The target is a carrier domain-containing protein from Coriobacteriales, possibly just one domain of it, and the binder is an antibody Fv.

Target sequence: MDKNELLATLAGLAKEAYKTDADITPDTTFDELGKGSMKMIALTSMIENELDAEVTVSEIMNMKTFGELVDRVAEEVEE

Starting antibody: VH: EVQLVESGGGLVQPGGSLRLSCAASGFTFDKENMTWVRQAPGKGLEWVSYIHEIFGSTYYADSVKGRFTISRDNSKNTLYLQMNSLRAEDTAVYYCARPERTRKSFTLDVWGQGTLVTVSS VL: DIQMTQSPSSLSASVGDRVTITCQASQDIGKRVNWYQQKPGKAPKLLIYDSKKSQTGVPSRFSGSGSGTDFTFTISSLQPEDIATYYCQQYLGYRITFGQGTKVEIK

This is the structural model for those sequences.
């Protein structure tokens, strides 16, 4: 999967989960998006449904930037 | 045999710069994530930086972000750490290590011998 | 970042003693803990991964347990060659952290 396509897909899912119109880039922080656990649960469910990639809420809680999520999902997809 | 060998350590003044190298052999270097871990004299282990192989993304500990740059040259099987604006608290033995990321494990199973960086007037 | 609080910072024990070292994570990390041994002047060596799995070639006297936030590393019968500093390490994500280390000495 191309990096830009994966980023665009994940950014779209995150905008939906966090209910935001903000641009989401690899440098966007999860602090900026908000740390609500229900939004992280929604995001992980969307990622599993759309990309068949298992990423846990505990993993996302440990991430600082959105780029970490992109890399983590890429590992699952390119496996 | 899998091997990592660090070099480039030495004595440098505060505010100076130094570039560390880590020569890799015995594995497919361009397929592996790589990391730097340091240890100040008499102190514990501290993660410094990480480079992800899939997209080449780089990550840094807050203590070094903006001053250190991790990079790699896959044609030379070599990992680098460019260290700028060095401070006394950067004095440490610097290790390169290969994290095992194939099954979501971040296990540092291969380490180099380390190279000493001393930042002192 | 996830903090790993390791206890004790040092200990002395006799050959044959059972040694127990603990780590507490600042958040739930599942079983994503590794344990390393570091002898003076050497790089760390991986002993235990995924909380309780032994790396190839590691003597059976070394073991680990725990999940969530509380983890234990045990040397069932301390040997003279086990003099070292031991570190726990979490790996929930890319930003790994280590415990402060436990220096193990023989009385």
């Amino acid at each position: 999967m191309d990096k830009n396509e994966l980023l665009a897909t994940l950014a779209g899912l995150a905008k939906e989960a966090y209910k935001t119109d903000a641009d989401i880039t690899p440098d966007t922080t999860f602090d900026e998006l908000g740390k609500g656990s229900m939004k992280m649960i929604a995001l992980t469910s969307m990622i599993e449904n759309e990309l068949d990639a298992e990423v846990t809420v505990s993993e996302i809680m440990n991430m600082k930037t959105f780029g970490e999520l992109v890399d983590r999902v890429a590992e699952e997809v390119e496996e | 045999e899998v091997q990592l060998v660090e070099s480039g350590g030495g004595l440098v003044q505060p505010g100076g710069s130094l570039r560390l190298s880590c020569a890799a052999s015995g594995f497919t270097f361009d397929k592996e994530n790589m990391t730097w871990v340091r240890q100040a004299p008499g102190k514990g282990l501290e993660w410094v930086s990480y480079i992800h192989e899939i997209f080449g993304s780089t990550y840094y500990a807050d203590s070094v972000k903006g001053r250190f740059t991790i990079s790699r040259d896959n044609s030379k099987n070599t990992l680098y750490l460019q260290m700028n604006s060095l401070r006394a608290e950067d004095t440490a033995v610097y290790y390169c290590a290969r994290p095992e990321r194939t099954r979501k494990s971040f296990t540092l199973d291969v380490w180099g011998q380390g190279t000493l960086v001393t930042v002192s007037s | 970042d996830i903090q790993m609080t390791q206890s004790p910072s040092s200990l002395s024990a006799s050959v044959g003693d059972r040694v127990t070292i603990t780590c507490q994570a600042s958040q739930d990390i599942g079983k994503r803990v590794n344990w390393y041994q570091q002898k003076p002047g050497k790089a760390p060596k991986l002993l235990i991964y995924d909380s309780k799995k032994s790396q190839t070639g590691v003597p059976s006297r070394f073991s680990g347990s725990g999940s969530g936030t509380d983890f234990t590393f045990t040397i069932s019968s301390l040997q003279p060659e086990d003099i070292a500093t031991y570190y726990c390490q979490q790996y929930l994500g890319y930003r790994i952290t280590f415990g402060q280390g436990t220096k193990v000495e023989i009385k």

The site is a largely helical surface. It includes the target's acidic E68, D71 and E75, the nonpolar L6, V70 and A74, and N62 and K64 to one side. Numbering runs sequentially along each chain, following no antibody scheme.

Every structure and outcome here is a model's prediction, and none is measured. Each trial makes replacements in the best design so far, the template, and is compared with it.

## Trial 1: heavy-chain 53 and light-chain 32

Heavy-chain E53Y + light-chain R32I raises predicted affinity sharply, and the pair becomes part of the template. Heavy-chain E53 has no stable partner, whereas tyrosine hydrogen-bonds to target E78. Light-chain R32 forms a salt bridge with target E59 but lies near the positive R72; isoleucine instead rests against target N62. Removing unfavorable charges may help, but the pose shifts, some other contacts disappear, and neither replacement can claim the credit alone.

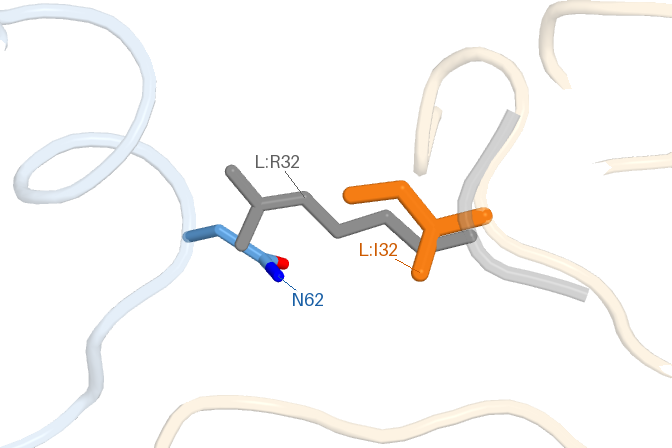
Light-chain R32I beside target N62, with the old binder laid onto the new pose: old side chain gray, new one orange, target residues blue. Dashes in these pictures mark polar contacts in a single prediction; the text goes by what most predictions agree on, which may be fewer bonds.

## Trial 2: heavy-chain 103

Heavy-chain R103W ranks far worse. This CDR-H3 arginine pairs with target E76, despite sitting near R72. With tryptophan, the model cannot place the antibody reliably, perhaps because a bulky, neutral ring suits this charged patch poorly.

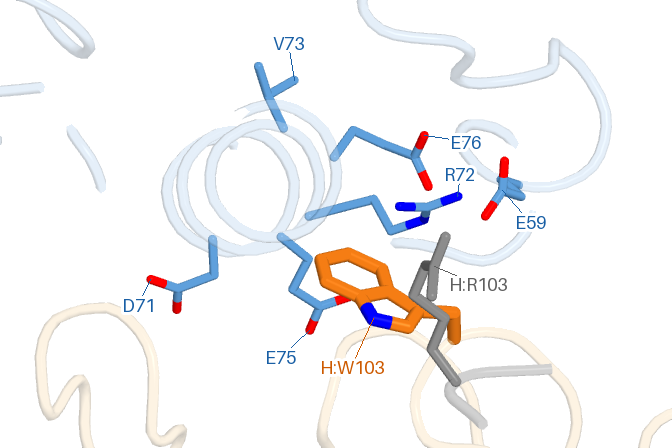
Heavy-chain R103W laid onto the earlier pose, near target R72, E75 and E76.

## Trial 3: light-chain 91

Light-chain Y91G is inferior by the score. The tyrosine only grazes target N62, and glycine keeps no steady contact. The pose shifts and the heavy chain gains polar contacts, so the contact changes do not explain the decline. Glycine may make CDR-L3 too flexible.

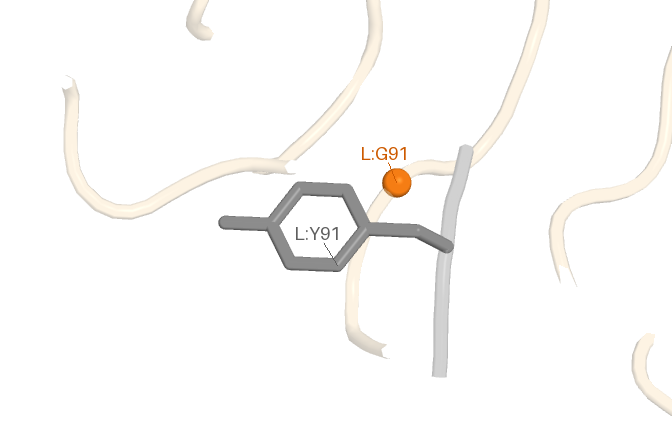
Light-chain Y91G, with the old binder laid onto the new pose and no target residue near enough to draw.

## Trial 4: heavy-chain 54

Heavy-chain I54L is predicted to impair binding severely. Isoleucine nestles against target A74, E75 and E78, while leucine yields no dependable pose. The two are isomers, which suggests that where the side chain branches matters here.

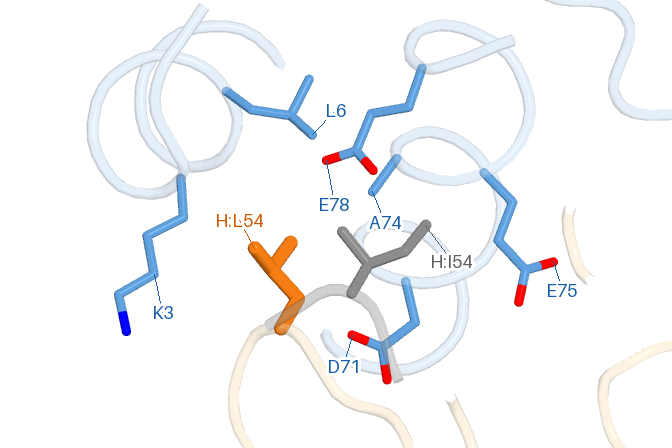
Heavy-chain I54L with target A74, E75 and E78.

## Trial 5: light-chain 94

With light-chain Y94Q, predicted affinity falls steeply. Tyrosine lies along target E68 and D71 and hydrogen-bonds to E75. Glutamine keeps only the E68 contact, apparently lacking the ring's breadth and reach along the helix.

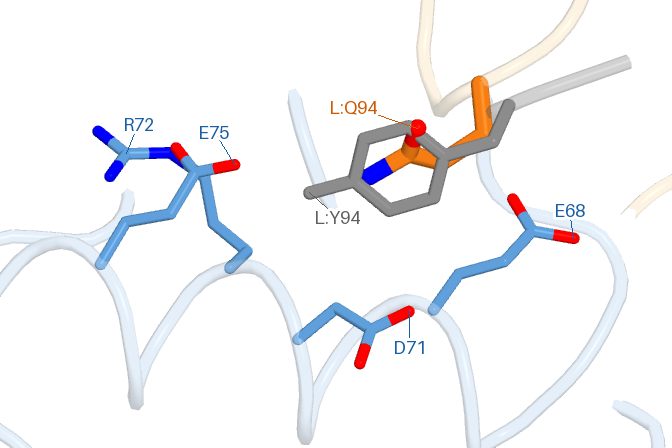
Light-chain Y94Q among target E68, D71, R72 and E75.

## Trial 6: light-chain 95

Light-chain R95K is much less likely to bind, by the model. Arginine makes a salt bridge with target E68 while close to the positive K64. Lysine preserves the charge, yet the pose becomes uncertain, so charge alone seems insufficient.

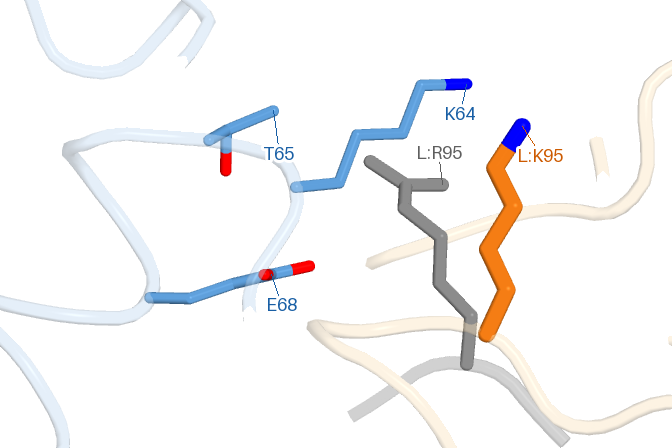
Light-chain R95K laid onto the earlier pose, beside target K64 and E68.

## Trial 7: heavy-chain 33 and 54

Heavy-chain N33A + I54F is far inferior by the score. Alanine gives up asparagine's faint contact with target E75. Phenylalanine leaves target E75 and E78 for K3, L6 and V70, still touching A74, and its backbone hydrogen-bonds to K3.

In the shifted pose, heavy-chain F55 loses target L6 and A74, and heavy-chain Y59 loses its bond to target D71. The new ring may be displacing its neighbor, though the alanine could also contribute.

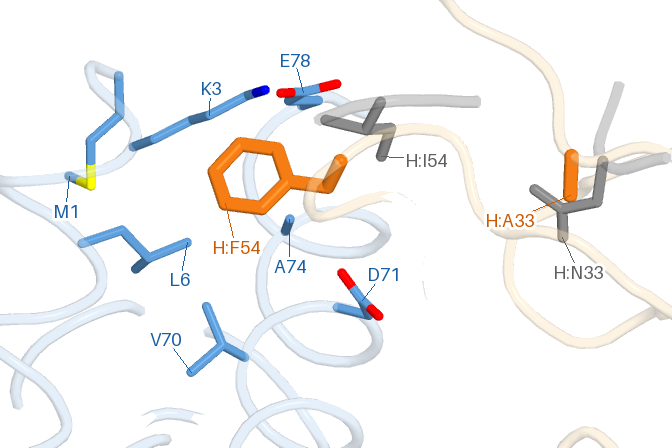
Heavy-chain N33A + I54F, with target K3, L6, V70 and A74.

## Trial 8: heavy-chain 52

Heavy-chain H52S ranks worse. Histidine sits against target D71 and E75 and hydrogen-bonds to the latter, whereas serine just brushes D71, probably being too short to span both. The salt bridge from light-chain R95 to target E68 also goes.

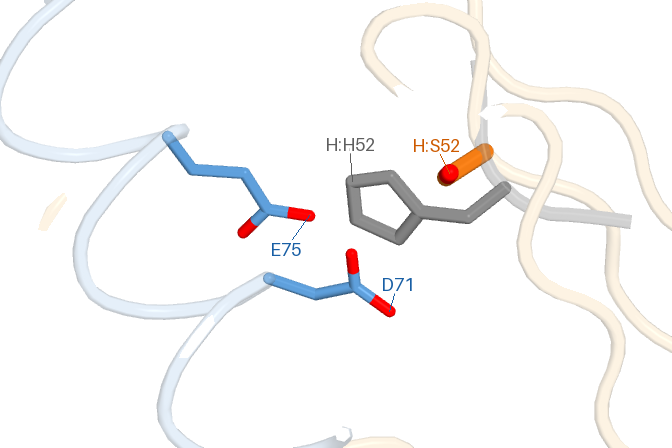
Heavy-chain H52S facing target D71 and E75.

## Trial 9: heavy-chain 59

Predicted affinity drops heavily with heavy-chain Y59R. Tyrosine leans on target E68 and hydrogen-bonds to D71. Arginine might seem a natural partner for these acids, but no convincing complex emerges. The ring and its hydroxyl may matter more than complementary charge.

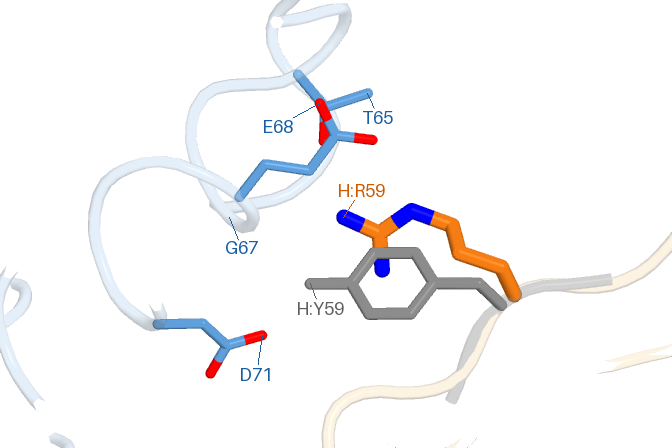
Heavy-chain Y59R laid onto the earlier pose, near target E68 and D71.

## Trial 10: heavy-chain 59 and light-chain 92

Heavy-chain Y59K + light-chain L92W also ranks far worse, with no reliable pose. Lysine removes the tyrosine that engages target E68 and D71, and tryptophan enlarges a leucine that fits against target N62, M63 and K64. The first change echoes the previous trial, but their effects cannot be separated.

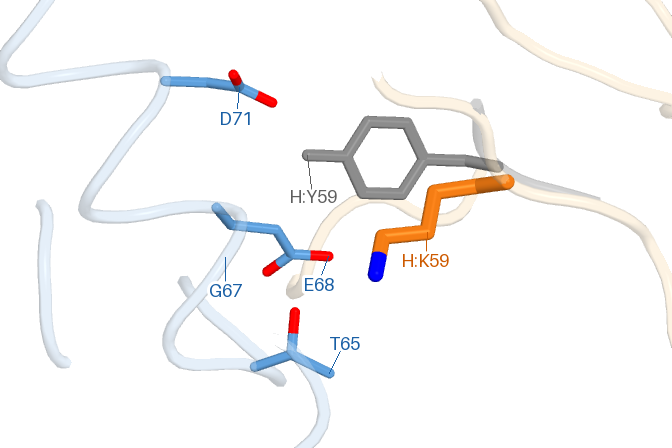
Heavy-chain Y59K laid onto the earlier pose, near target G67, E68 and D71.

## Trial 11: heavy-chain 55 and light-chain 95

Heavy-chain F55D + light-chain R95M is predicted to impair binding greatly, and the model settles on no clear arrangement. Aspartate puts a charge where phenylalanine covers target K3, L6, V70 and A74, a mostly nonpolar patch. Methionine cannot make arginine's salt bridge to target E68. Either loss could be responsible.

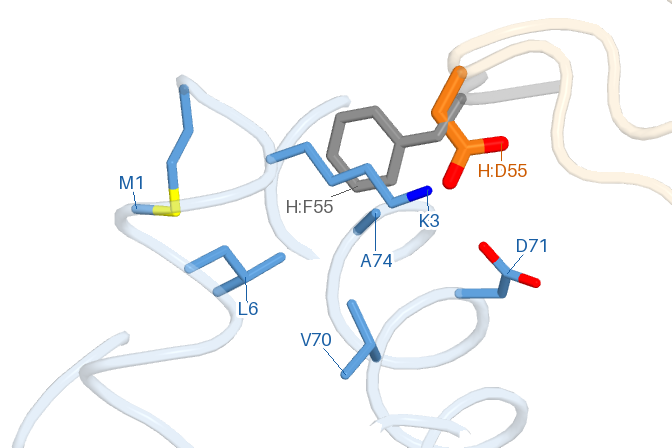
Heavy-chain F55D laid onto the earlier pose, by target K3, L6, V70 and A74.

## Trial 12: light-chain 91

Light-chain Y91T is superior by the score and joins the template. Where tyrosine only skims target N62, threonine hydrogen-bonds to it through the backbone. Heavy-chain R101 also gains a salt bridge to target E75 and meets the like-charged R72. Since glycine ranks worse here, a compact, branched side chain may let the loop settle while keeping its shape.

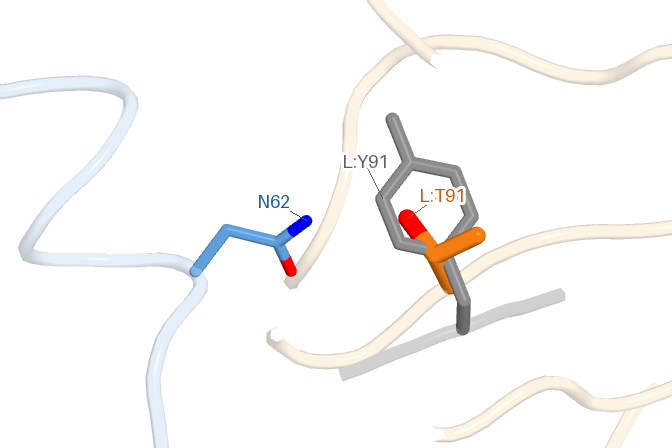
Light-chain Y91T next to target N62.

## Trial 13: heavy-chain 52 and light-chain 92

Heavy-chain H52N + light-chain L92F is less likely to bind, by the model. Asparagine keeps histidine's hydrogen bond to target E75 but loses its snug fit against D71 and E75. Phenylalanine touches target N62 but gives up leucine's contacts with M63 and K64. Both cover less of the target, which may outweigh a new bond from heavy-chain N33 to target E75.

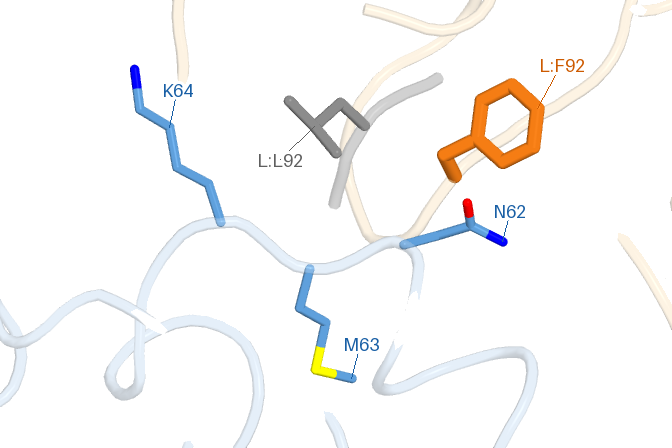
Light-chain L92F with target N62, M63 and K64.

## Trial 14: light-chain 30

Light-chain G30E is predicted to improve binding and is carried forward. Glycine and glutamate alike make only glancing contact with target N62, so direct contacts do not explain the gain. Light-chain Y94 adds a backbone hydrogen bond to target E68, hinting at an indirect effect on the loops.

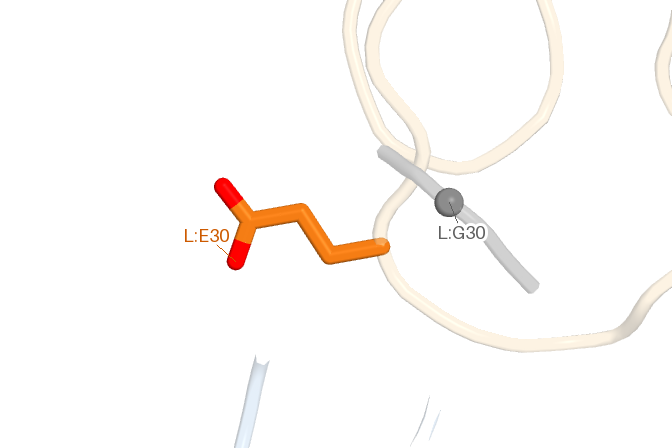
Light-chain G30E, with the old binder laid onto the new pose and no target residue near enough to draw.

## Trial 15: heavy-chain 101

Heavy-chain R101K leaves predicted affinity about level, and the template keeps arginine. Lysine loses the salt bridge to target E75 and the close fit against R72, while remaining near R72's positive charge. Those lost contacts appear to contribute little overall.

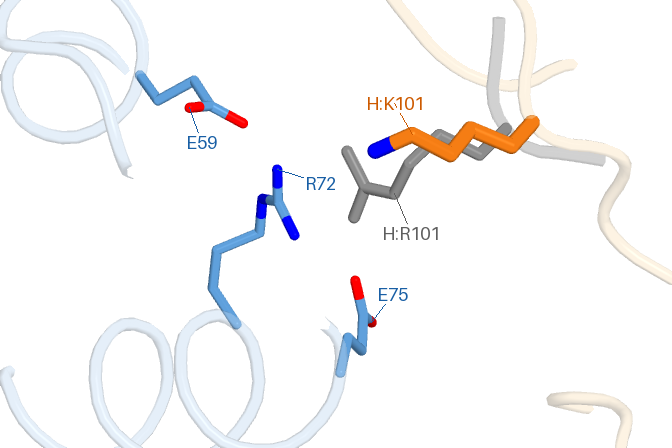
Heavy-chain R101K near target E59, R72 and E75.

## Trial 16: heavy-chain 59 and light-chain 94

Heavy-chain Y59F + light-chain Y94T ranks much worse, and its pose is unresolved. Phenylalanine lacks the hydroxyl that can bond to target D71. Threonine removes a tyrosine that lies over target E68 and D71 and bonds to E75 and the R72 backbone. Both tyrosines have proved sensitive in earlier trials, but this pair does not isolate either loss.

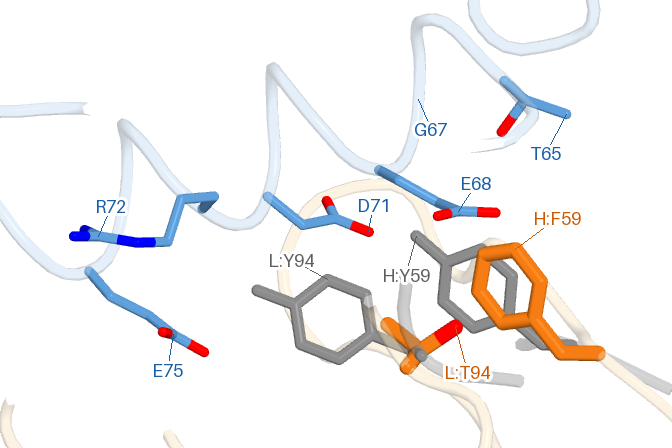
Heavy-chain Y59F + light-chain Y94T, with target E68, D71, R72 and E75.

## Trial 17: light-chain 95

Predicted affinity falls with light-chain R95G. In this template, arginine rests against target K64 despite their like charges, and glycine makes no lasting contact. Light-chain L92 also loses target M63, light-chain Y94 its backbone bond to target E68, and heavy-chain F55 its contact with target M1. As lysine also fares poorly here, arginine's particular shape may help organize the interface.

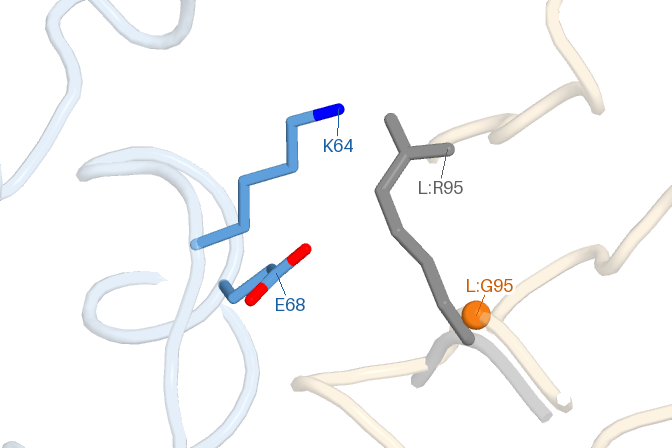
Light-chain R95G beside target K64 and E68.

## The resulting design

The best design comes from trial 14 and carries heavy-chain E53Y with light-chain G30E + R32I + Y91T. It ranks far better than the start, and its predicted interface is confident.

Final antibody: VH: EVQLVESGGGLVQPGGSLRLSCAASGFTFDKENMTWVRQAPGKGLEWVSYIHYIFGSTYYADSVKGRFTISRDNSKNTLYLQMNSLRAEDTAVYYCARPERTRKSFTLDVWGQGTLVTVSS VL: DIQMTQSPSSLSASVGDRVTITCQASQDIEKIVNWYQQKPGKAPKLLIYDSKKSQTGVPSRFSGSGSGTDFTFTISSLQPEDIATYYCQQTLGYRITFGQGTKVEIK

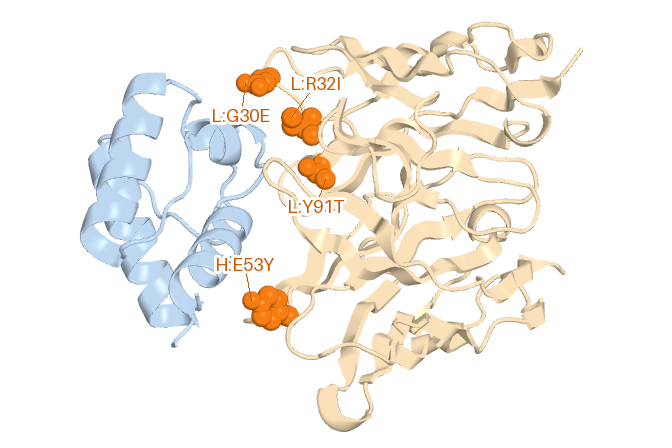
The whole final complex, with the target pale blue, the binder pale orange and side chains that differ from the start as orange spheres.

## What this target wants

Along the target's acidic helix, the predictions favor rings that both cover the surface and form hydrogen bonds: heavy-chain H52 and Y59 and light-chain Y94, engaging target E68, D71 and E75. Heavy-chain Y53 extends this pattern to target E78, though it is never tested alone. Beside them, the model prefers isoleucine at heavy-chain 54, while heavy-chain F55 covers the nonpolar patch of target L6, V70 and A74.

Around target N62 and K64, the favored light chain has threonine at 91, leucine at 92 and arginine at 95, with E30 and I32 nearby. Heavy-chain 103 prefers arginine to tryptophan, while heavy-chain 101 accepts arginine or lysine.

The predictions argue against shrinking the central rings, trading heavy-chain Y59 for a positive charge simply because the target is acidic, and putting glycine at light-chain 91 or 95. Even conservative replacements, such as heavy-chain I54L and light-chain R95K, carry a large predicted cost.